Designing a minibinder against a Legionellaceae HEPN domain-containing protein

Target HEPN domain-containing protein: MDKRYLSPLEILNIATQHAYAADYLLQQLTQGTVRDSDSLIVLTPVTSLMYQAFQLTLKAYCLHEHRPIKEYKKLMELVELNRHLGFSHQEILLLKTLTKQQAFHKGTDFDLWENQQQFHVFCEEILSLYQRLQMMMPLELHPDYQR

Starting binder, 94 residues: SFRFRFDFDSDSDSDEEDFRAILKFIRKLLKLIEDGDVDRETILDAQAQLAANHPRLYNIAVHLVSAVAQDVGDFDDDQTIEFIREVERARERR

The two are predicted to dock like this:
């Protein structure tokens, strides 16, 4: 058996690293050193990175709550399974939009976004929502728990 | 932002060089996807070359590749986790 079952914290660490990568890319844009022509190139992977961050975080939470998920579930299915976390209507809409914007495979659907600034704002809102999700996790899953 | 949580940010002047490298890497990934040439070995070689030249970008590059694999290759969660673990084990052997 080559498989080793990862703990919820190990899975959450992987999820957090996806979010860190997305945050790095967004920081480059906010520092004002990126040309407008490169902004979409930088923003495009942020949505795929954040999709993984949310998906793996909710999977880790399910495992922490002793609800193992044996089959692959899409992000909105995991959100539905975890509605008791108290996502607002607006947060649900953000996550639905994130599911539609999977930039690498399906190409960026610019019909979703009127301009680059709107897409950038969305990415910032998604990152903020992820920070809120991290704070909603049990203390045992917080990065600082291992005092 | 996550800056508070991990505090890995740097004031290094080499941040511009790192950013140009990661931008070029993202462009390469997008072109591979457009051309239908997204194979595991090609992506891993590109990630390893980027990380060798820009060590501070290792985690970012690994997780970008993970996101591409999920997005394009329909990786499930377990495949994504195994991919990251295998890249980390390969790095540790060096």
């Amino acid at each position: 058996m080559d498989k080793r079952y990862l703990s919820p914290l190990e899975i959450l660490n992987i999820a957090t690293q996806h979010a860190y990568a997305a945050d790095y890319l967004l920081q480059q844009l906010t520092q004002g050193t990126v040309r407008d022509s490169d902004s979409l190139i930088v923003l495009t992977p942020v949505t795929s990175l954040m999709y993984q961050a949310f998906q793996l975080t909710l999977k880790a939470y399910c495992l922490h709550e002793h609800r193992p998920i044996k089959e692959y579930k899409k992000l909105m299915e995991l959100v539905e399974l975890n509605r008791h976390l108290g996502f607002s209507h607006q947060e649900i809409l953000l996550l639905k939009t994130l599911t539609k914007q999977q930039a690498f495979h399906k190409g960026t659907d610019f019909d979703l976004w009127e301009n680059q600034q709107q897409f950038h704002v969305f990415c910032e809102e998604i990152l903020s929502l992820y920070q809120r999700l991290q704070m909603m996790m049990p203390l045992e899953l917080h990065p600082d728990y291992q005092r | 932002s996550f800056r508070f949580r991990f505090d890995f940010d740097s004031d290094s002047d080499s941040d511009e060089e790192d950013f140009r490298a990661i931008l070029k890497f993202i462009r390469k990934l997008l072109k591979l996807i457009e051309d239908g040439d997204v194979d595991r070995e090609t992506i891993l070689d590109a990630q390893a070359q980027l990380a060798a030249n820009h060590p501070r970008l290792y985690n970012i590059a690994v997780h970008l590749v993970s996101a591409v694999a999920q997005d394009v290759g329909d990786f499930d969660d377990d495949q994504t986790i195994e991919f990251i673990r295998e890249v980390e084990r390969a790095r540790e052997r060096r």

The site is mostly helical. Binder helix 1 lies against target I41, V42 and P45, helix 3 runs from target Y24 past S48 to the loop carrying F104, and helix 4 reaches target L6 and K59. All structures and binding effects here are computed rather than measured. Each variant is made from, and compared with, the best design so far, called the reference. Residues belong to the binder unless marked as the target's.

1. F19Y, R27E and L64Q together rank far worse. No reliable pose emerges, so only the old contacts offer clues. R27E puts an acid where arginine paired with target D38, and L64Q puts a polar amide where leucine met target P45 and L49. Either could be costly.

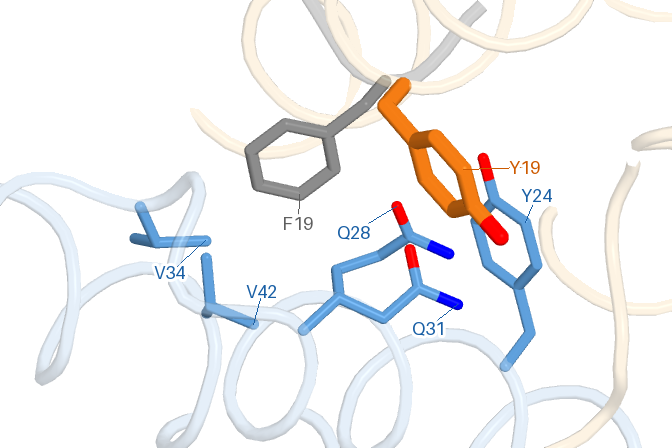
F19Y, overlaid on the earlier pose near target Q28, V34 and V42, with the old side chain gray, the new orange and target residues blue. Only one of the repeated predictions is pictured each time, with dashes for its possible hydrogen bonds; the text counts only contacts that most of the models share.

2. With S1N and D76F, the design ranks far worse. Position 1 has no lasting contact either way. D76 rested on target Y72, whereas F76 lies against target S48 and Q52 in a shifted pose, suggesting that the ring disturbs how the binder sits.

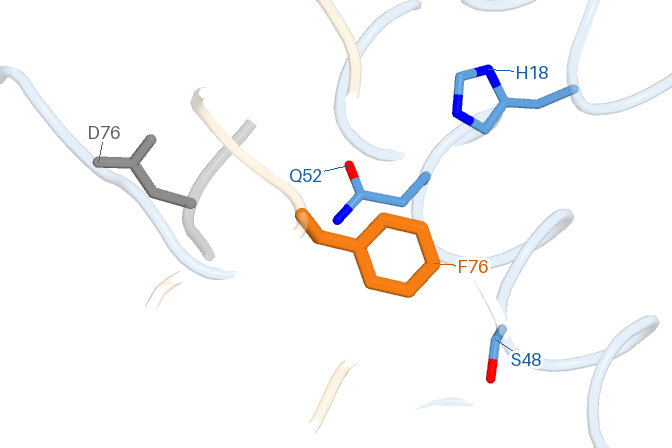
D76F near target S48 and Q52, with the old binder overlaid on the new pose.

3. R5Y, D76W and I81W leave the ranking about the same. Position 5 stays off the target. W76 keeps target Y72 and adds K59, both of which D77 stops packing against, while W81 keeps target L6 but trades I11 and I14 for K3. Gains and losses may cancel.

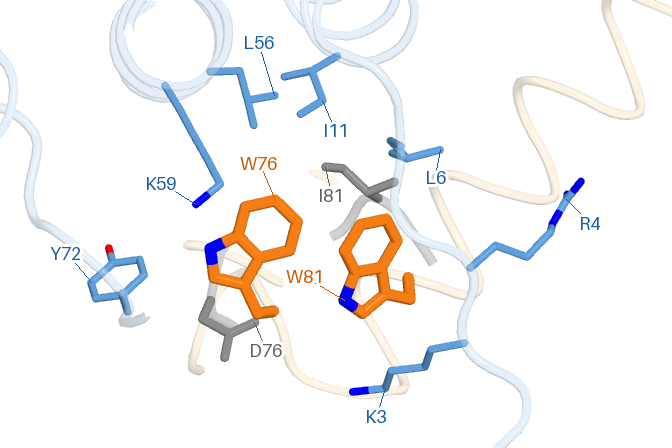
I81W and D76W among target K3, L6, K59 and Y72.

4. The variant with F19E and H63K ranks far worse. E19 gives up the ring's contacts with target V34 and V42, whereas K63 keeps its neighbors and adds a hydrogen bond to target Q17. Replacing nonpolar packing with a charge is a plausible cause, though neither swap is tested alone.

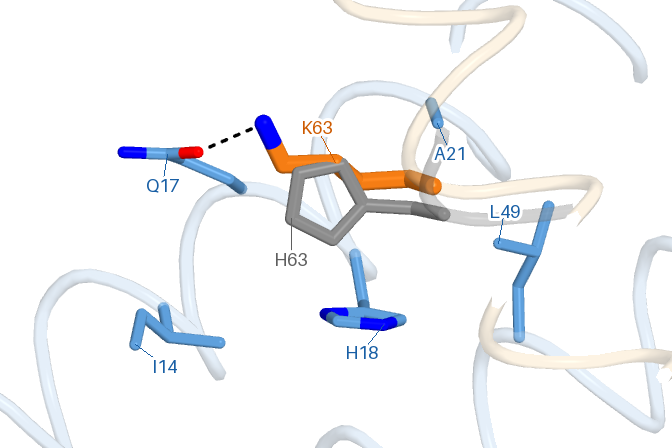
H63K beside target Q17 and H18.

5. Combining F2H, L23W and A67W ranks worse. H2 leaves target Q134, and W67 hydrogen-bonds to target S48 but loses L49. W23 still meets target D38 and I41, yet the neighboring R27 loses its salt bridge. The tryptophans may crowd this closely fitted face.

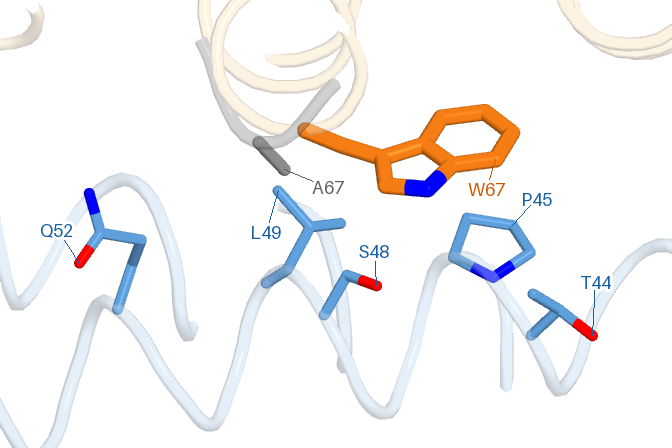
A67W near target P45, S48 and L49.

6. F2Y, D18W and L57A rank far worse than the reference. Position 2 loses target Q134. Alanine no longer reaches target Y24 as L57 did, and although W18 now leans on that ring, this apparently fails to compensate.

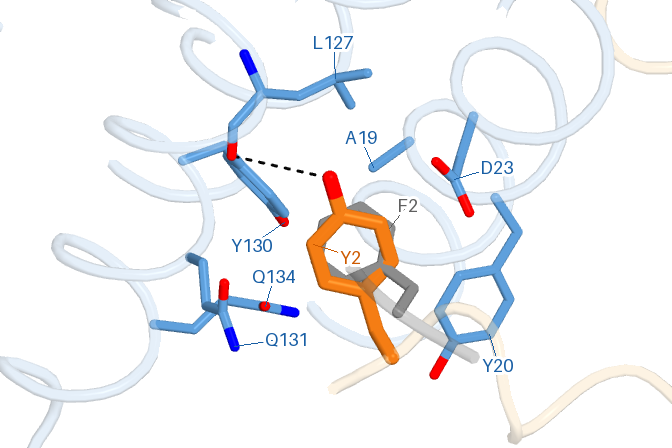
F2Y with target Y20, Y130 and Q134.

7. The pair F19L and R27M ranks worse. L19 keeps target Q28 and V34 but misses V42. M27 preserves the contact with target I41 but, being uncharged, cannot form the salt bridge to target D38. Hydrophobicity alone seems insufficient along helix 1.

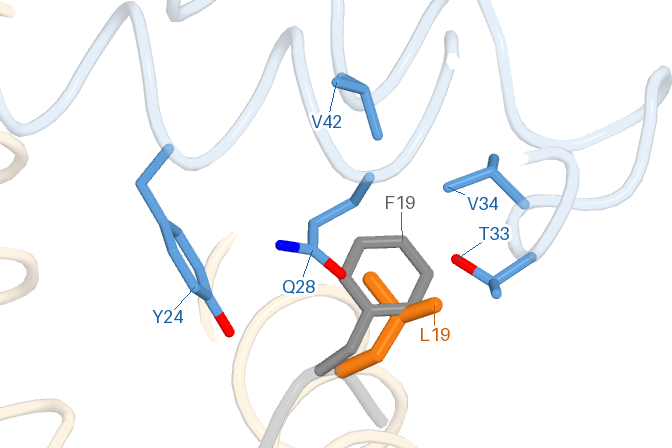
F19L near target Q28, T33, V34 and V42.

8. R5L with D71I makes little difference to the rank. Position 5 remains outside the interface. I71 touches target H105 but gives up hydrogen bonds to target S48 and the F104 backbone, while L30, I33 and V68 all lose target F104. The contacts do not explain why this is tolerated.

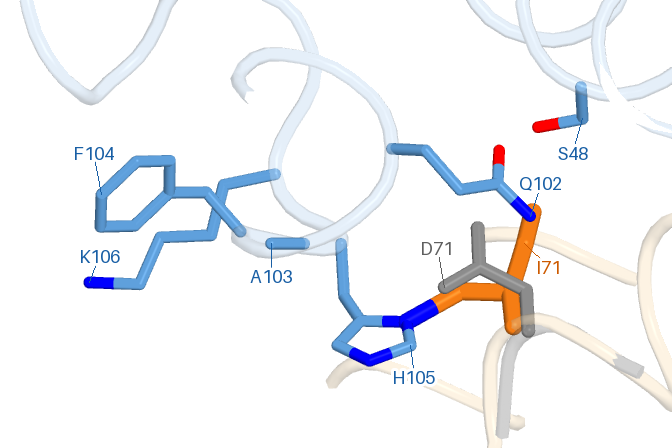
D71I beside target S48, F104 and H105.

9. D71E and R85Q rank better, and both carry forward into the new reference. Longer by one carbon, E71 keeps aspartate's hydrogen bonds and also reaches the backbone of target A103 and H105. Q85 stays on target L6, losing a backbone hydrogen bond to target R4 but removing a positive charge beside that arginine. Better reach, less repulsion or both could account for the gain.

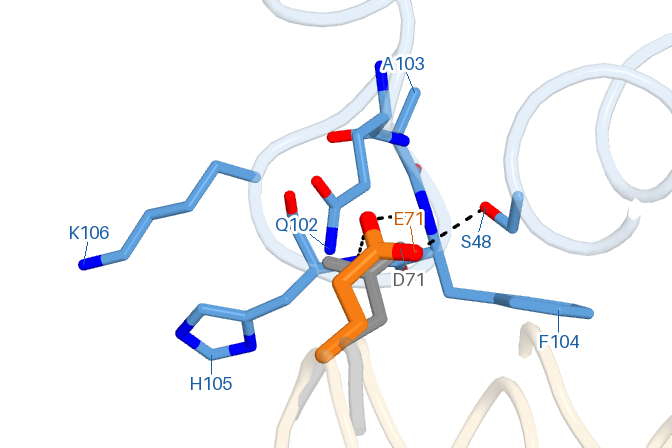
D71E with target S48 and the loop from Q102 to K106.

10. Adding S10N and E82R makes the design rank worse. Neither original residue has a lasting contact, and R82 only grazes target K3. A positive charge near target K3 and R4 may be unfavorable, but the evidence is thin.

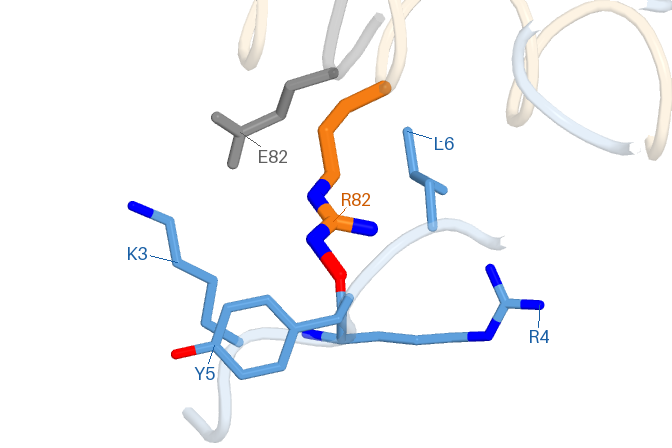
E82R near target K3 and R4.

11. R3Y, V72N and D76R rank far worse. Y3 brushes target Q134 and P143, N72 meets target H105, and R76 loses target Y72. These small changes hardly explain the drop, although reversing a charge near target K73 and K74 could bring repulsion.

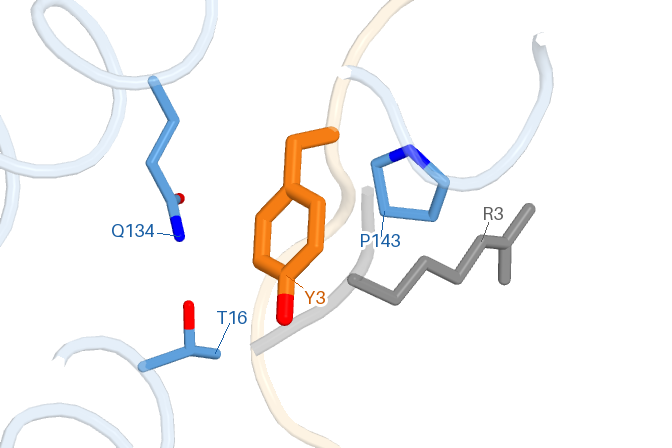
R3Y near target Q134 and P143, with the old binder overlaid on the new pose.

12. A variant carrying R3Y, F4L and I81S ranks worse. Y3 and L4 only skim target Y20, where F4 had rested. Small, polar serine abandons the patch of target L6, I11 and I14 that isoleucine covered, so lost hydrophobic packing probably contributes.

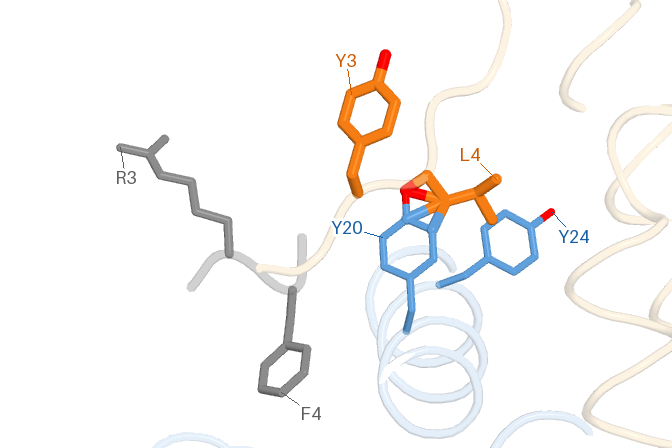
R3Y and F4L near target Y20 and Y24, with the old binder overlaid on the new pose.

13. K24E, H63A and Q70A rank better, and all three join the reference. Position 24 stays clear of the target. A63 keeps target H18 but leaves Q17, and A70 loses the hydrogen bond to target Y72. Elsewhere, D74 gains a salt bridge to target K74, D77 meets target K73, and E71 settles against target H105. Trimming helix 3 may let these acids sit more favorably.

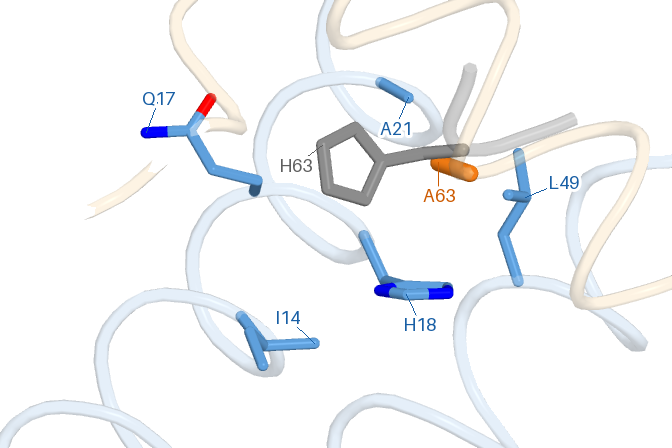
H63A beside target Q17 and H18.

14. After F8Q and D76E, the rank is essentially unchanged, and the reference stays. Q8 loses the ring's contact with target Y24, while E76 lies along target Y72, K73 and K74, a loop that aspartate only brushed. One effect may offset the other.

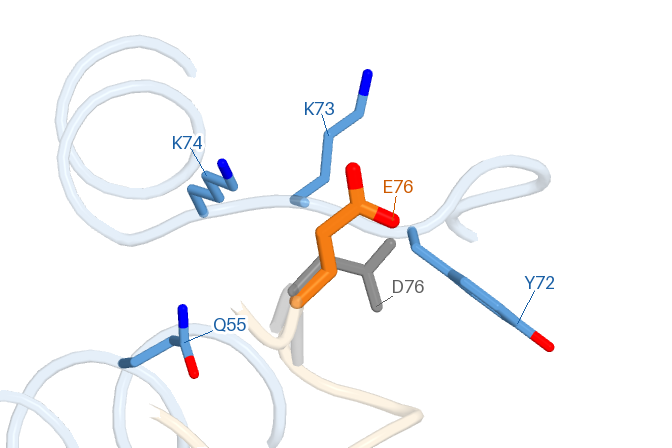
D76E alongside target Y72, K73 and K74.

15. Together, E71I and D74N rank worse. Isoleucine still touches target S48 and F104, but its side chain cannot hydrogen-bond, and neutral N74 loses the salt bridge to target K74. Since isoleucine was tolerated in variant 8, albeit replacing aspartate, position 71 cannot simply take the blame.

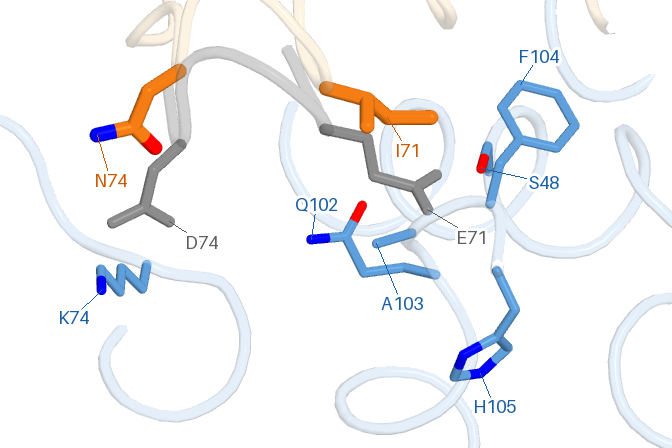
E71I and D74N with target S48, K74 and F104.

16. L30Y plus E71L ranks worse. Y30 moves from target F104 to T44 and P45, and L71 loses glutamate's hydrogen bonds. I33 and V68 also come away from target F104, and the D74 salt bridge disappears, suggesting a disturbance that spreads beyond the swapped positions.

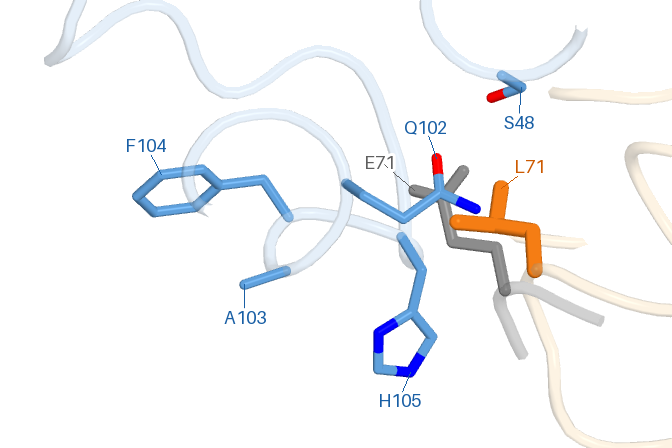
E71L near target Q102, F104 and H105.

17. F2M and D77E rank about level with the reference and are not kept. Position 2 has no lasting contact before or after. E77 loses target K73 but retains target Q55 and the salt bridge to K59, so charge may matter more than length here.

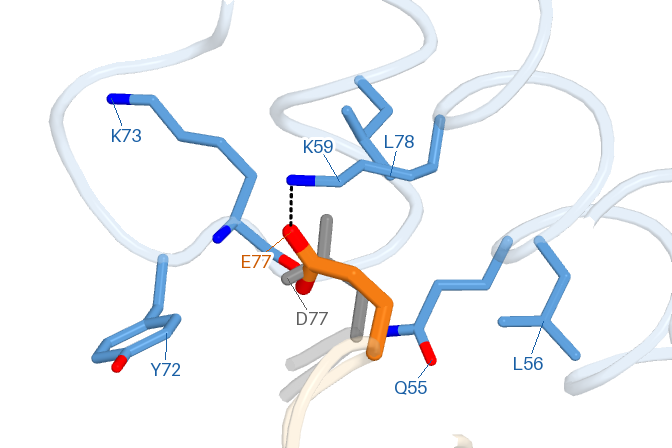
D77E among target Q55, K59 and K73.

18. With A63E and D78N, the variant ranks far worse. E63 gains a hydrogen bond to target H18 but restores bulk where alanine sat. N78 exchanges salt bridges to target K59 and K73 for a hydrogen bond to K59. Crowding, lost charge pairing or both may be responsible.

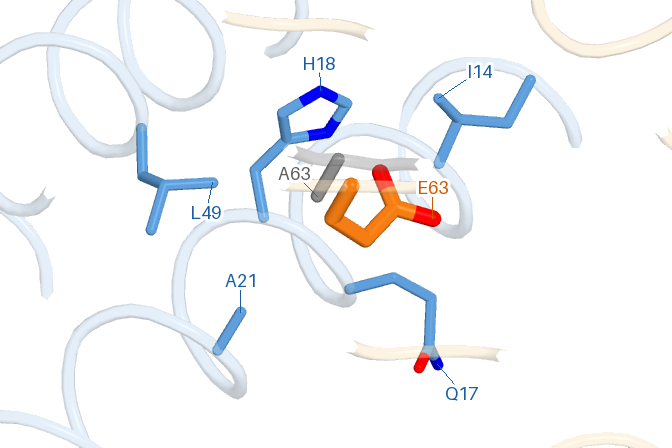
A63E beside target Q17 and H18.

The best design overall is variant 13, which carries K24E, H63A, Q70A, D71E and R85Q. It ranks far better than the start, and its interface is predicted with confidence.

Final binder: SFRFRFDFDSDSDSDEEDFRAILEFIRKLLKLIEDGDVDRETILDAQAQLAANHPRLYNIAVALVSAVAAEVGDFDDDQTIEFIQEVERARERR

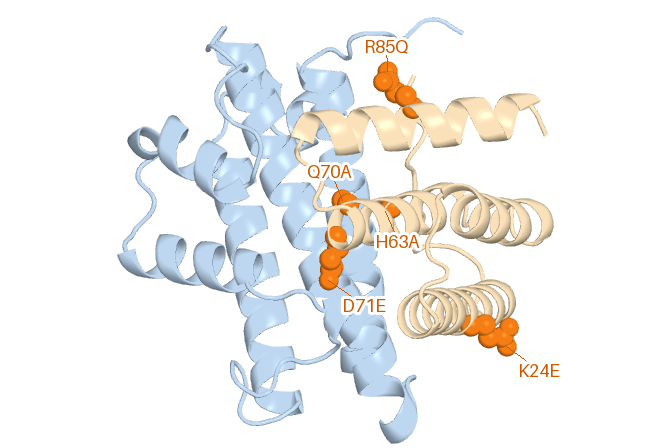
The final complex, with the target pale blue, the binder pale orange and side chains that differ from the start as orange spheres.

The predictions favor a hydrophobic center with polar anchors around it, although grouped swaps leave individual roles inferred. The center uses F19 against target V34 and V42, L23 and I26 against target I41, L64 against target P45 and L49, and L30, I33 and V68 around target F104. Position 81 appears to need a sizable nonpolar side chain near target L6, while alanine suits positions 63, 67 and 70.

For anchors, the predictions favor R27 opposite target D38, E71 reaching target S48 and the F104 and H105 backbone, and acids at 74, 77 and 78 facing target K59, K73 and K74. Neutral Q85 suits the neighborhood of target R4. They disfavor designs that put polar groups into the hydrophobic contacts, add bulk in the middle of helix 3, remove salt bridges or bring positive charge near the target's basic patches.